Varying a minibinder against a bacterial ArsR family regulator

The target was a putative bacterial transcriptional regulator of the ArsR family: MRGMEDAPRTVLDERQVNLIGKALAEPRRRQILKEIGSASEPTPCGAVAQRHPVSAATLSHHMKELERAGLVRMCRQGKFVFLVLQRDVLNAYLAQLAEI

The starting design was an 88-residue minibinder: MIKMEYLEFEESVGMSIYKLEKDGKEYIVEAMSYYKNENGELEVDFSKQLADEEDDPDNEMSTVYLESEEDYDDPEKMAEIIKKALEQ

The site spanned two helical stretches of the target, C45 to Q50 and A56 to K64, and the loop between them, which carried P53 and S55. Beside these lay the target's strand residues M74, R76, F80 and V81, with K79 in a loop. All structures and effects on binding described here came from a structure prediction model, not from experiments. Each round made one change to the working design, the best variant up to that point.

Round 1 made the change E60Q in a binder loop, where the glutamate rested against the target's P53. Predicted affinity rose, and Q60 entered the working design. The glutamine touched the same proline, so the contacts did not explain the gain, though a neutral side chain of similar length may have been easier to place beside a nonpolar ring.

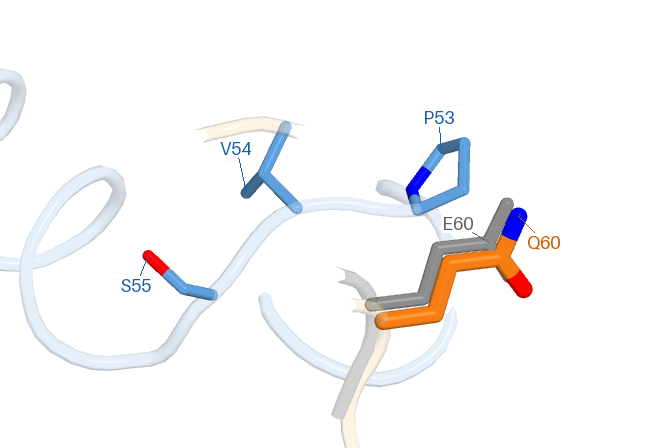
E60Q is shown with the old side chain in gray, the new one in orange and target residues P53, V54 and S55 in blue. Throughout, dashed lines are the polar contacts of just the one model drawn; the text follows the consensus of the predictions, so the two can differ.

Round 2 tried S47N in the binder's fifth strand. The serine lay against the target's S55 and hydrogen bonded to the backbone of its A56. The modelled interface deteriorated sharply, and S47 stayed. The variant could not be placed reliably on the target, perhaps because an amide was too large for a spot so near the target's main chain.

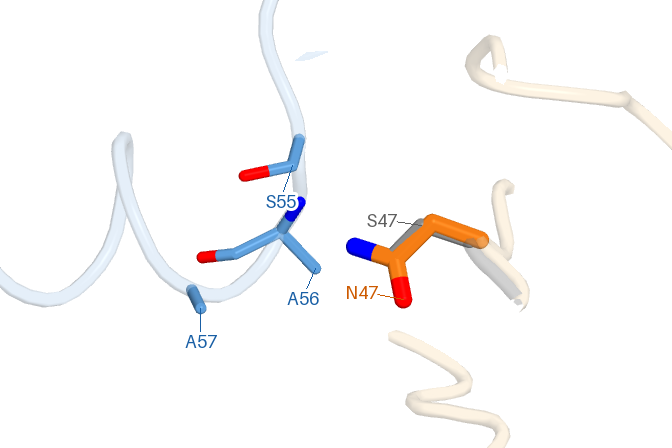
S47N is overlaid on the earlier design's pose, beside target residues S55, A56 and A57.

In round 3, M61S replaced a loop methionine that reached the target's A49, S55, A56 and L59. This was a far poorer predicted binder and was set aside. No dependable arrangement of the complex emerged. Serine was probably too short and polar to cover this largely nonpolar patch.

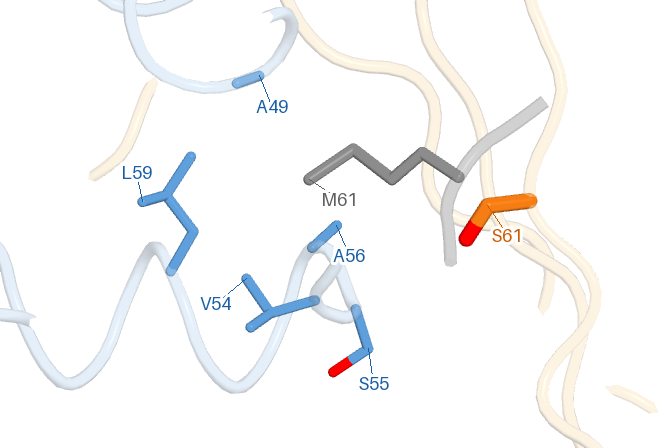
M61S is overlaid on the earlier pose, with target residues A49, V54, S55, A56 and L59.

Round 4 tested S47F, at the serine that touched the target's S55 and bonded to its A56 backbone. Predicted affinity fell steeply, so the serine was retained. The binding geometry became uncertain. Since both a polar and an aromatic replacement had fared badly, the position seemed to need serine's small size, its hydroxyl, or both.

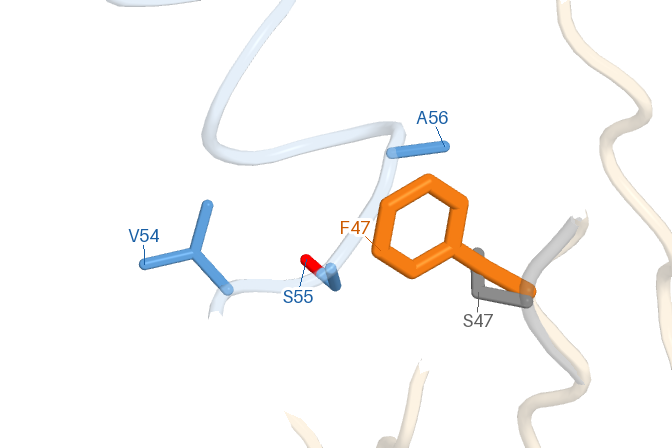
S47F is superimposed on the earlier pose, near target residues V54, S55 and A56.

Round 5 introduced Q60S, shortening the loop glutamine that leaned on the target's P53. The modelled interaction got much weaker, and Q60 remained. The prediction gave no trustworthy placement. Glutamate and glutamine both have a short hydrocarbon stem that can meet a proline ring, and serine may have lacked that reach.

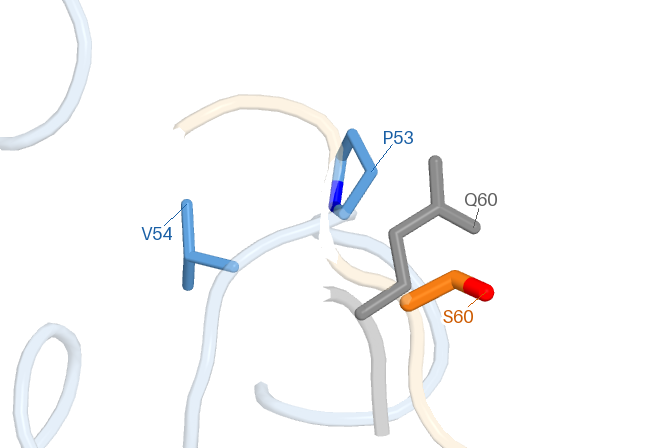
Q60S appears with target residues P53 and V54.

The change in round 6 was D56P, at a loop aspartate that only grazed the target's S55. It was expected to reduce affinity greatly and was dropped. The binder's position was left in doubt. So slight a contact hardly explained the loss, but proline restricts the backbone and might have distorted a loop whose other residues held the target.

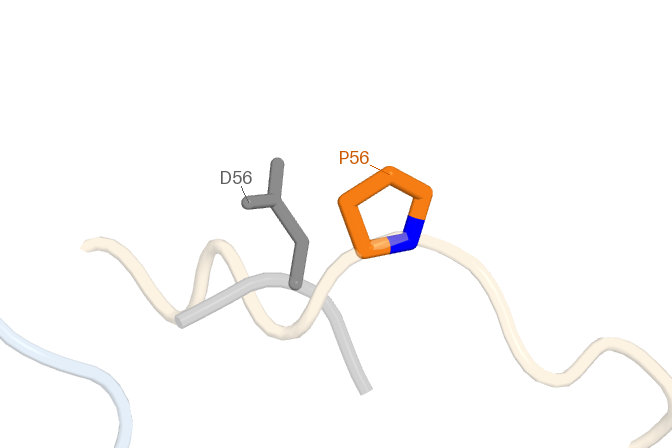
D56P is overlaid on the earlier pose, with no target residue near enough to draw.

Round 7 made S12N in another binder loop, where the serine lightly brushed the target's S60, K64, M74, R76 and V81. Predicted affinity fell a long way, and S12 was kept. There was no reliable model of the new contacts. With neighbours all around, the position may have had no room for a longer side chain.

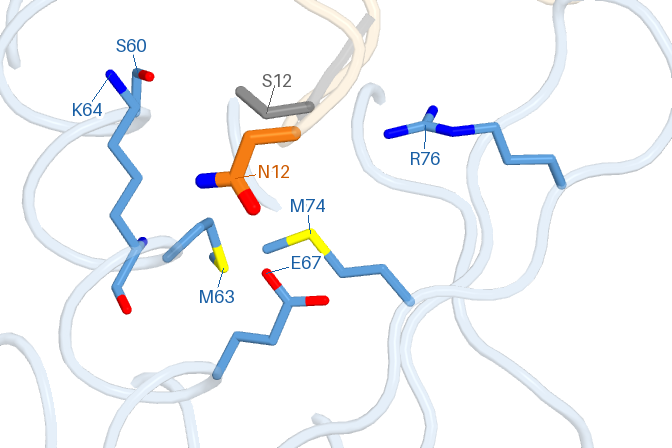
S12N is shown among target residues S60, M63, K64, E67, M74 and R76.

Round 8 turned to the fifth strand with D45N. The aspartate made only glancing contact with the target's G46, A49 and Q50. The modelled interface improved, and N45 was carried forward. On the target, the asparagine hydrogen bonded to Q50 and the backbone of G46, and settled against A49. An amide can donate hydrogen bonds where a carboxylate only accepts them, which probably outweighed losses elsewhere, including a backbone bond between binder P57 and target S55.

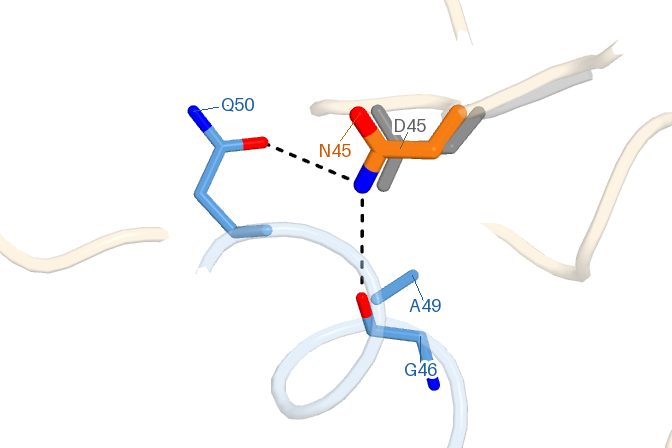
D45N appears beside target residues G46, A49 and Q50.

In round 9, M32F altered a third-strand methionine that touched the target's C45 and G46. The result was a better predicted binder and became the working design. The phenylalanine kept those partners and extended to the target's A49, A56, L59 and M63. Its broad ring appeared to fill a hydrophobic hollow between the helices. Nearby contacts shifted too: binder V13 regained target M63, while binder M61 gave up target L59.

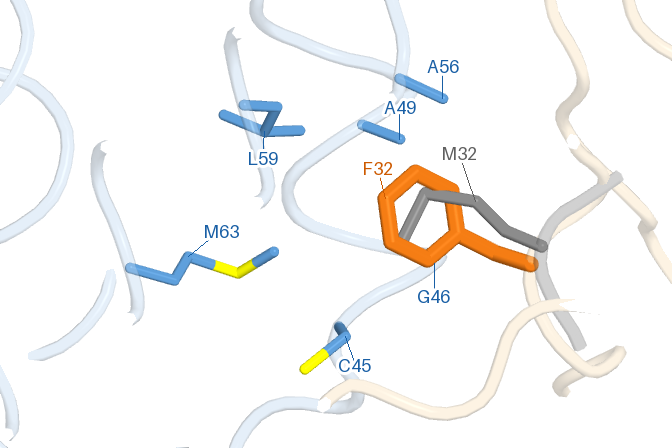
M32F is shown with target residues C45, G46, A49, A56, L59 and M63.

Round 10 tried D55E, lengthening a loop aspartate that hydrogen bonded to the target's S55 and T58. Predicted affinity was about the same, so D55 stayed. Glutamate preserved both bonds and also lay against that serine, suggesting that the two hydroxyls could use a carboxylate of either length.

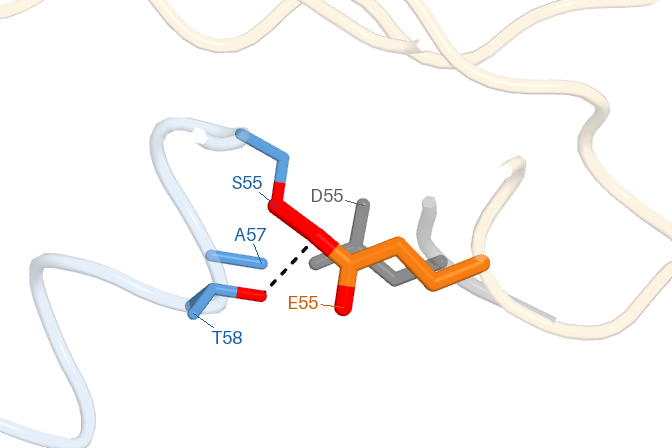
D55E appears with target residues S55, A57 and T58.

Round 11 tested V13L, at a loop valine nestled among the target's S60, M63, K64 and M74. The modelled interface deteriorated badly, and the valine was retained. Leucine reached the target's C45 but left K64 and M74. The binder's E10 and S12 also lost their polar links to target K64, and its F32 parted from target M63. The longer side chain likely displaced the loop from a snug fit.

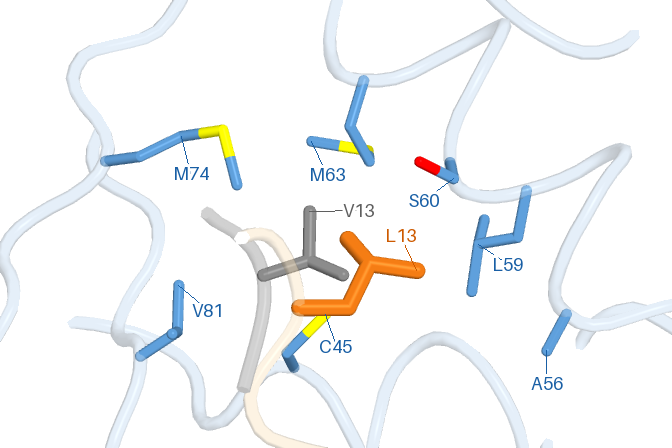
V13L is shown among target residues C45, A56, L59, S60, M63, M74 and V81.

Round 12 brought E30F to the third strand, where the glutamate touched the target's A57 and hydrogen bonded to its backbone. The modelled interaction was essentially unchanged, and E30 remained. Phenylalanine still met the alanine but could not form the bond, so nonpolar contact may have roughly made up the difference.

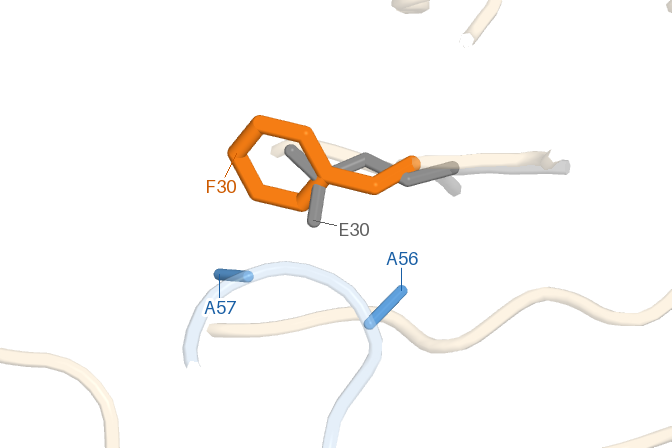
E30F appears next to target residues A56 and A57.

In round 13, F9W enlarged a first-strand phenylalanine that lay along the target's K79. Predicted affinity fell, and the change was discarded. Tryptophan still touched the lysine, but binder M15 lost target A56 and binder S33 lost target F80. The bulkier ring may have nudged its neighbours out of place.

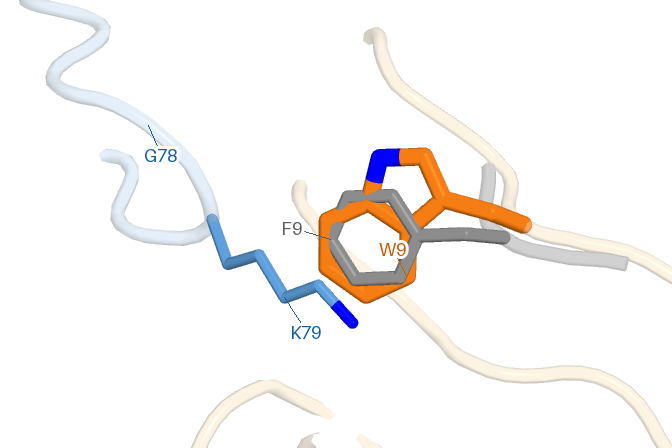
F9W is shown with target residues G78 and K79.

Round 14 reversed a charge with E11R, at a loop glutamate in marginal contact with the target's R76 and V81. The variant was neither a better nor a poorer predicted binder, and E11 stayed. The new residue bonded to target R76 through its own backbone, which suggested that side-chain charge mattered little here.

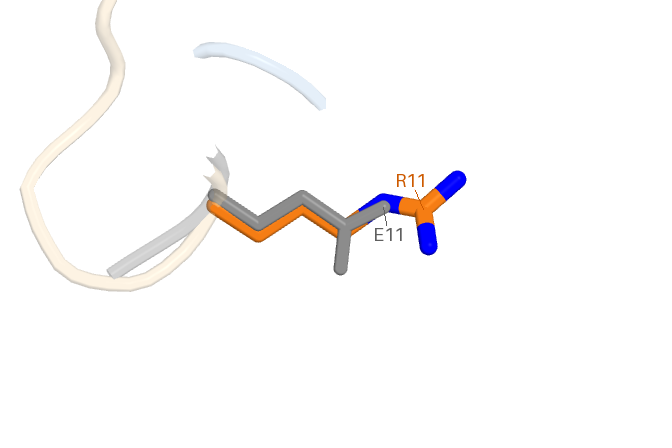
E11R is shown without target residues, none being close enough to draw.

Round 15 made S12T. By this stage the loop serine hydrogen bonded to the target's K64 and, through its backbone, to the target's R76. Predicted affinity held about level, leaving S12 in place. Threonine kept the backbone bond and exchanged the lysine bond for simple contact. Being more compact than asparagine, it probably still fitted the space.

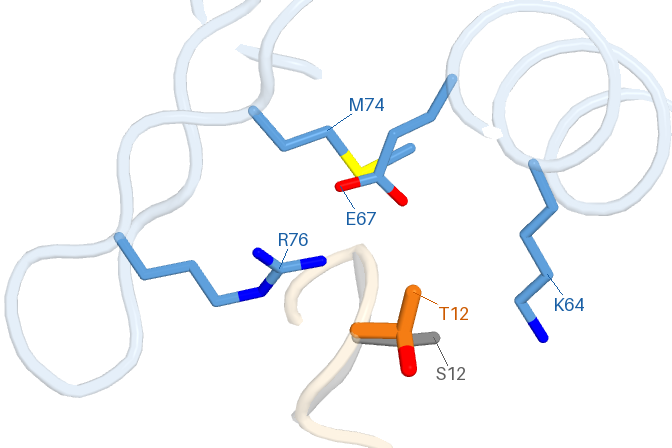
S12T appears with target residues K64, E67, M74 and R76.

The change in round 16 was E43V, at a fifth-strand glutamate that just skimmed the target's Q50. The modelled interaction got stronger, and V43 joined the working design. Valine itself scarcely met the target either, but binder Y34 now touched target K79 and binder N45 regained target A49. The benefit may have been indirect, since valine suits strands and could have steadied this one.

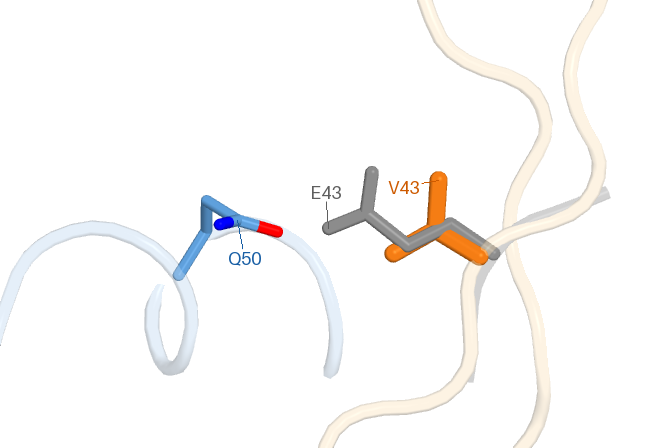
E43V is shown beside the target's Q50.

Round 17 tried F9L, replacing the first-strand ring that rested on the target's K79. The modelled interface was about as good as before, and F9 was kept. Leucine maintained the lysine contact, while gains and losses elsewhere seemed to cancel. Taken with the tryptophan result, this pointed to a preference for moderate hydrophobic bulk, aromatic or not.

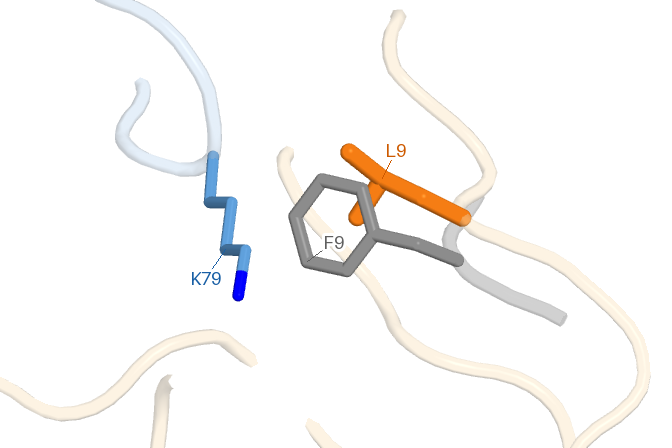
F9L appears with the target's K79.

In round 18, D73A removed an aspartate in the binder's helix that formed a salt bridge with the target's K79. Predicted affinity hardly moved, and D73 remained. Alanine had no lasting contact with the target. The bridge apparently contributed little, as is common for ion pairs that compete with water.

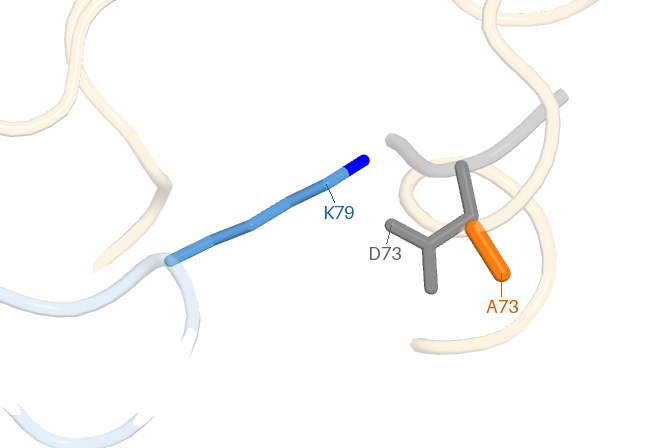
D73A is shown with the target's K79.

Round 19 tested F32V, at the third-strand ring that met the target's C45, G46, A49, A56, L59 and M63. The change was expected to reduce affinity severely, and F32 stayed. Of those partners valine reached only A49, and binder V13 drew away from the target's K64 and M74. Shorter than either methionine or phenylalanine, valine probably left the hollow largely empty.

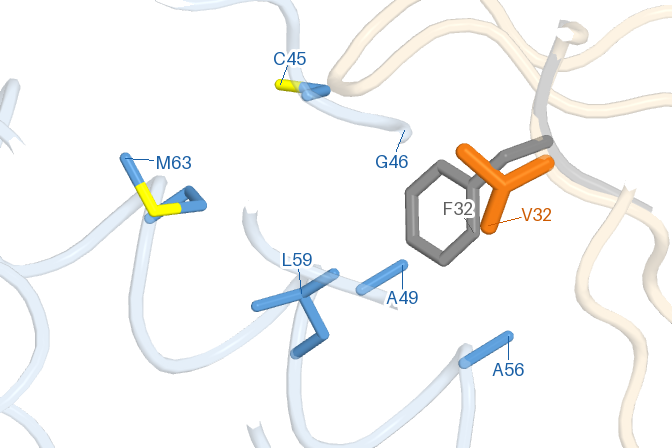
F32V appears among target residues C45, G46, A49, A56, L59 and M63.

The best design overall carried M32F+E43V+D45N+E60Q and was a far better predicted binder than the start, with a confidently modelled interface. Its sequence was: MIKMEYLEFEESVGMSIYKLEKDGKEYIVEAFSYYKNENGELVVNFSKQLADEEDDPDNQMSTVYLESEEDYDDPEKMAEIIKKALEQ

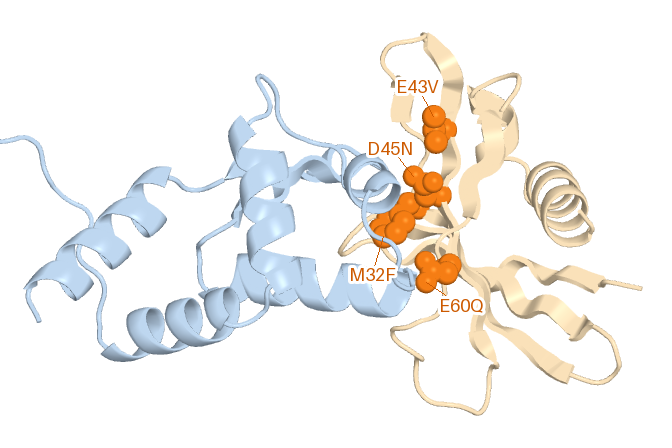
The whole final complex is shown with the target in pale blue, the binder in pale orange and the side chains that differ from the start as orange spheres.

Against this target, the predictions favored a closely fitted hydrophobic center: a large ring at binder position 32 between the target's helices, a compact valine at 13 beside the target's M63 and M74, and a long nonpolar side chain at 61 over its A49 and A56. Around that center they favored neutral polar groups on the binder, with a small serine at 47 bonding to the target's backbone, an amide at 45 for the target's G46 and Q50, and glutamine at 60 against its P53. Valine was preferred to glutamate at binder position 43, while positions 11, 30, 55 and 73 tolerated the one alternative tried at each. The changes to avoid in the binder were added bulk at 13 or 47, asparagine at 12, tryptophan at 9, proline at 56, and short side chains at 32, 60 or 61.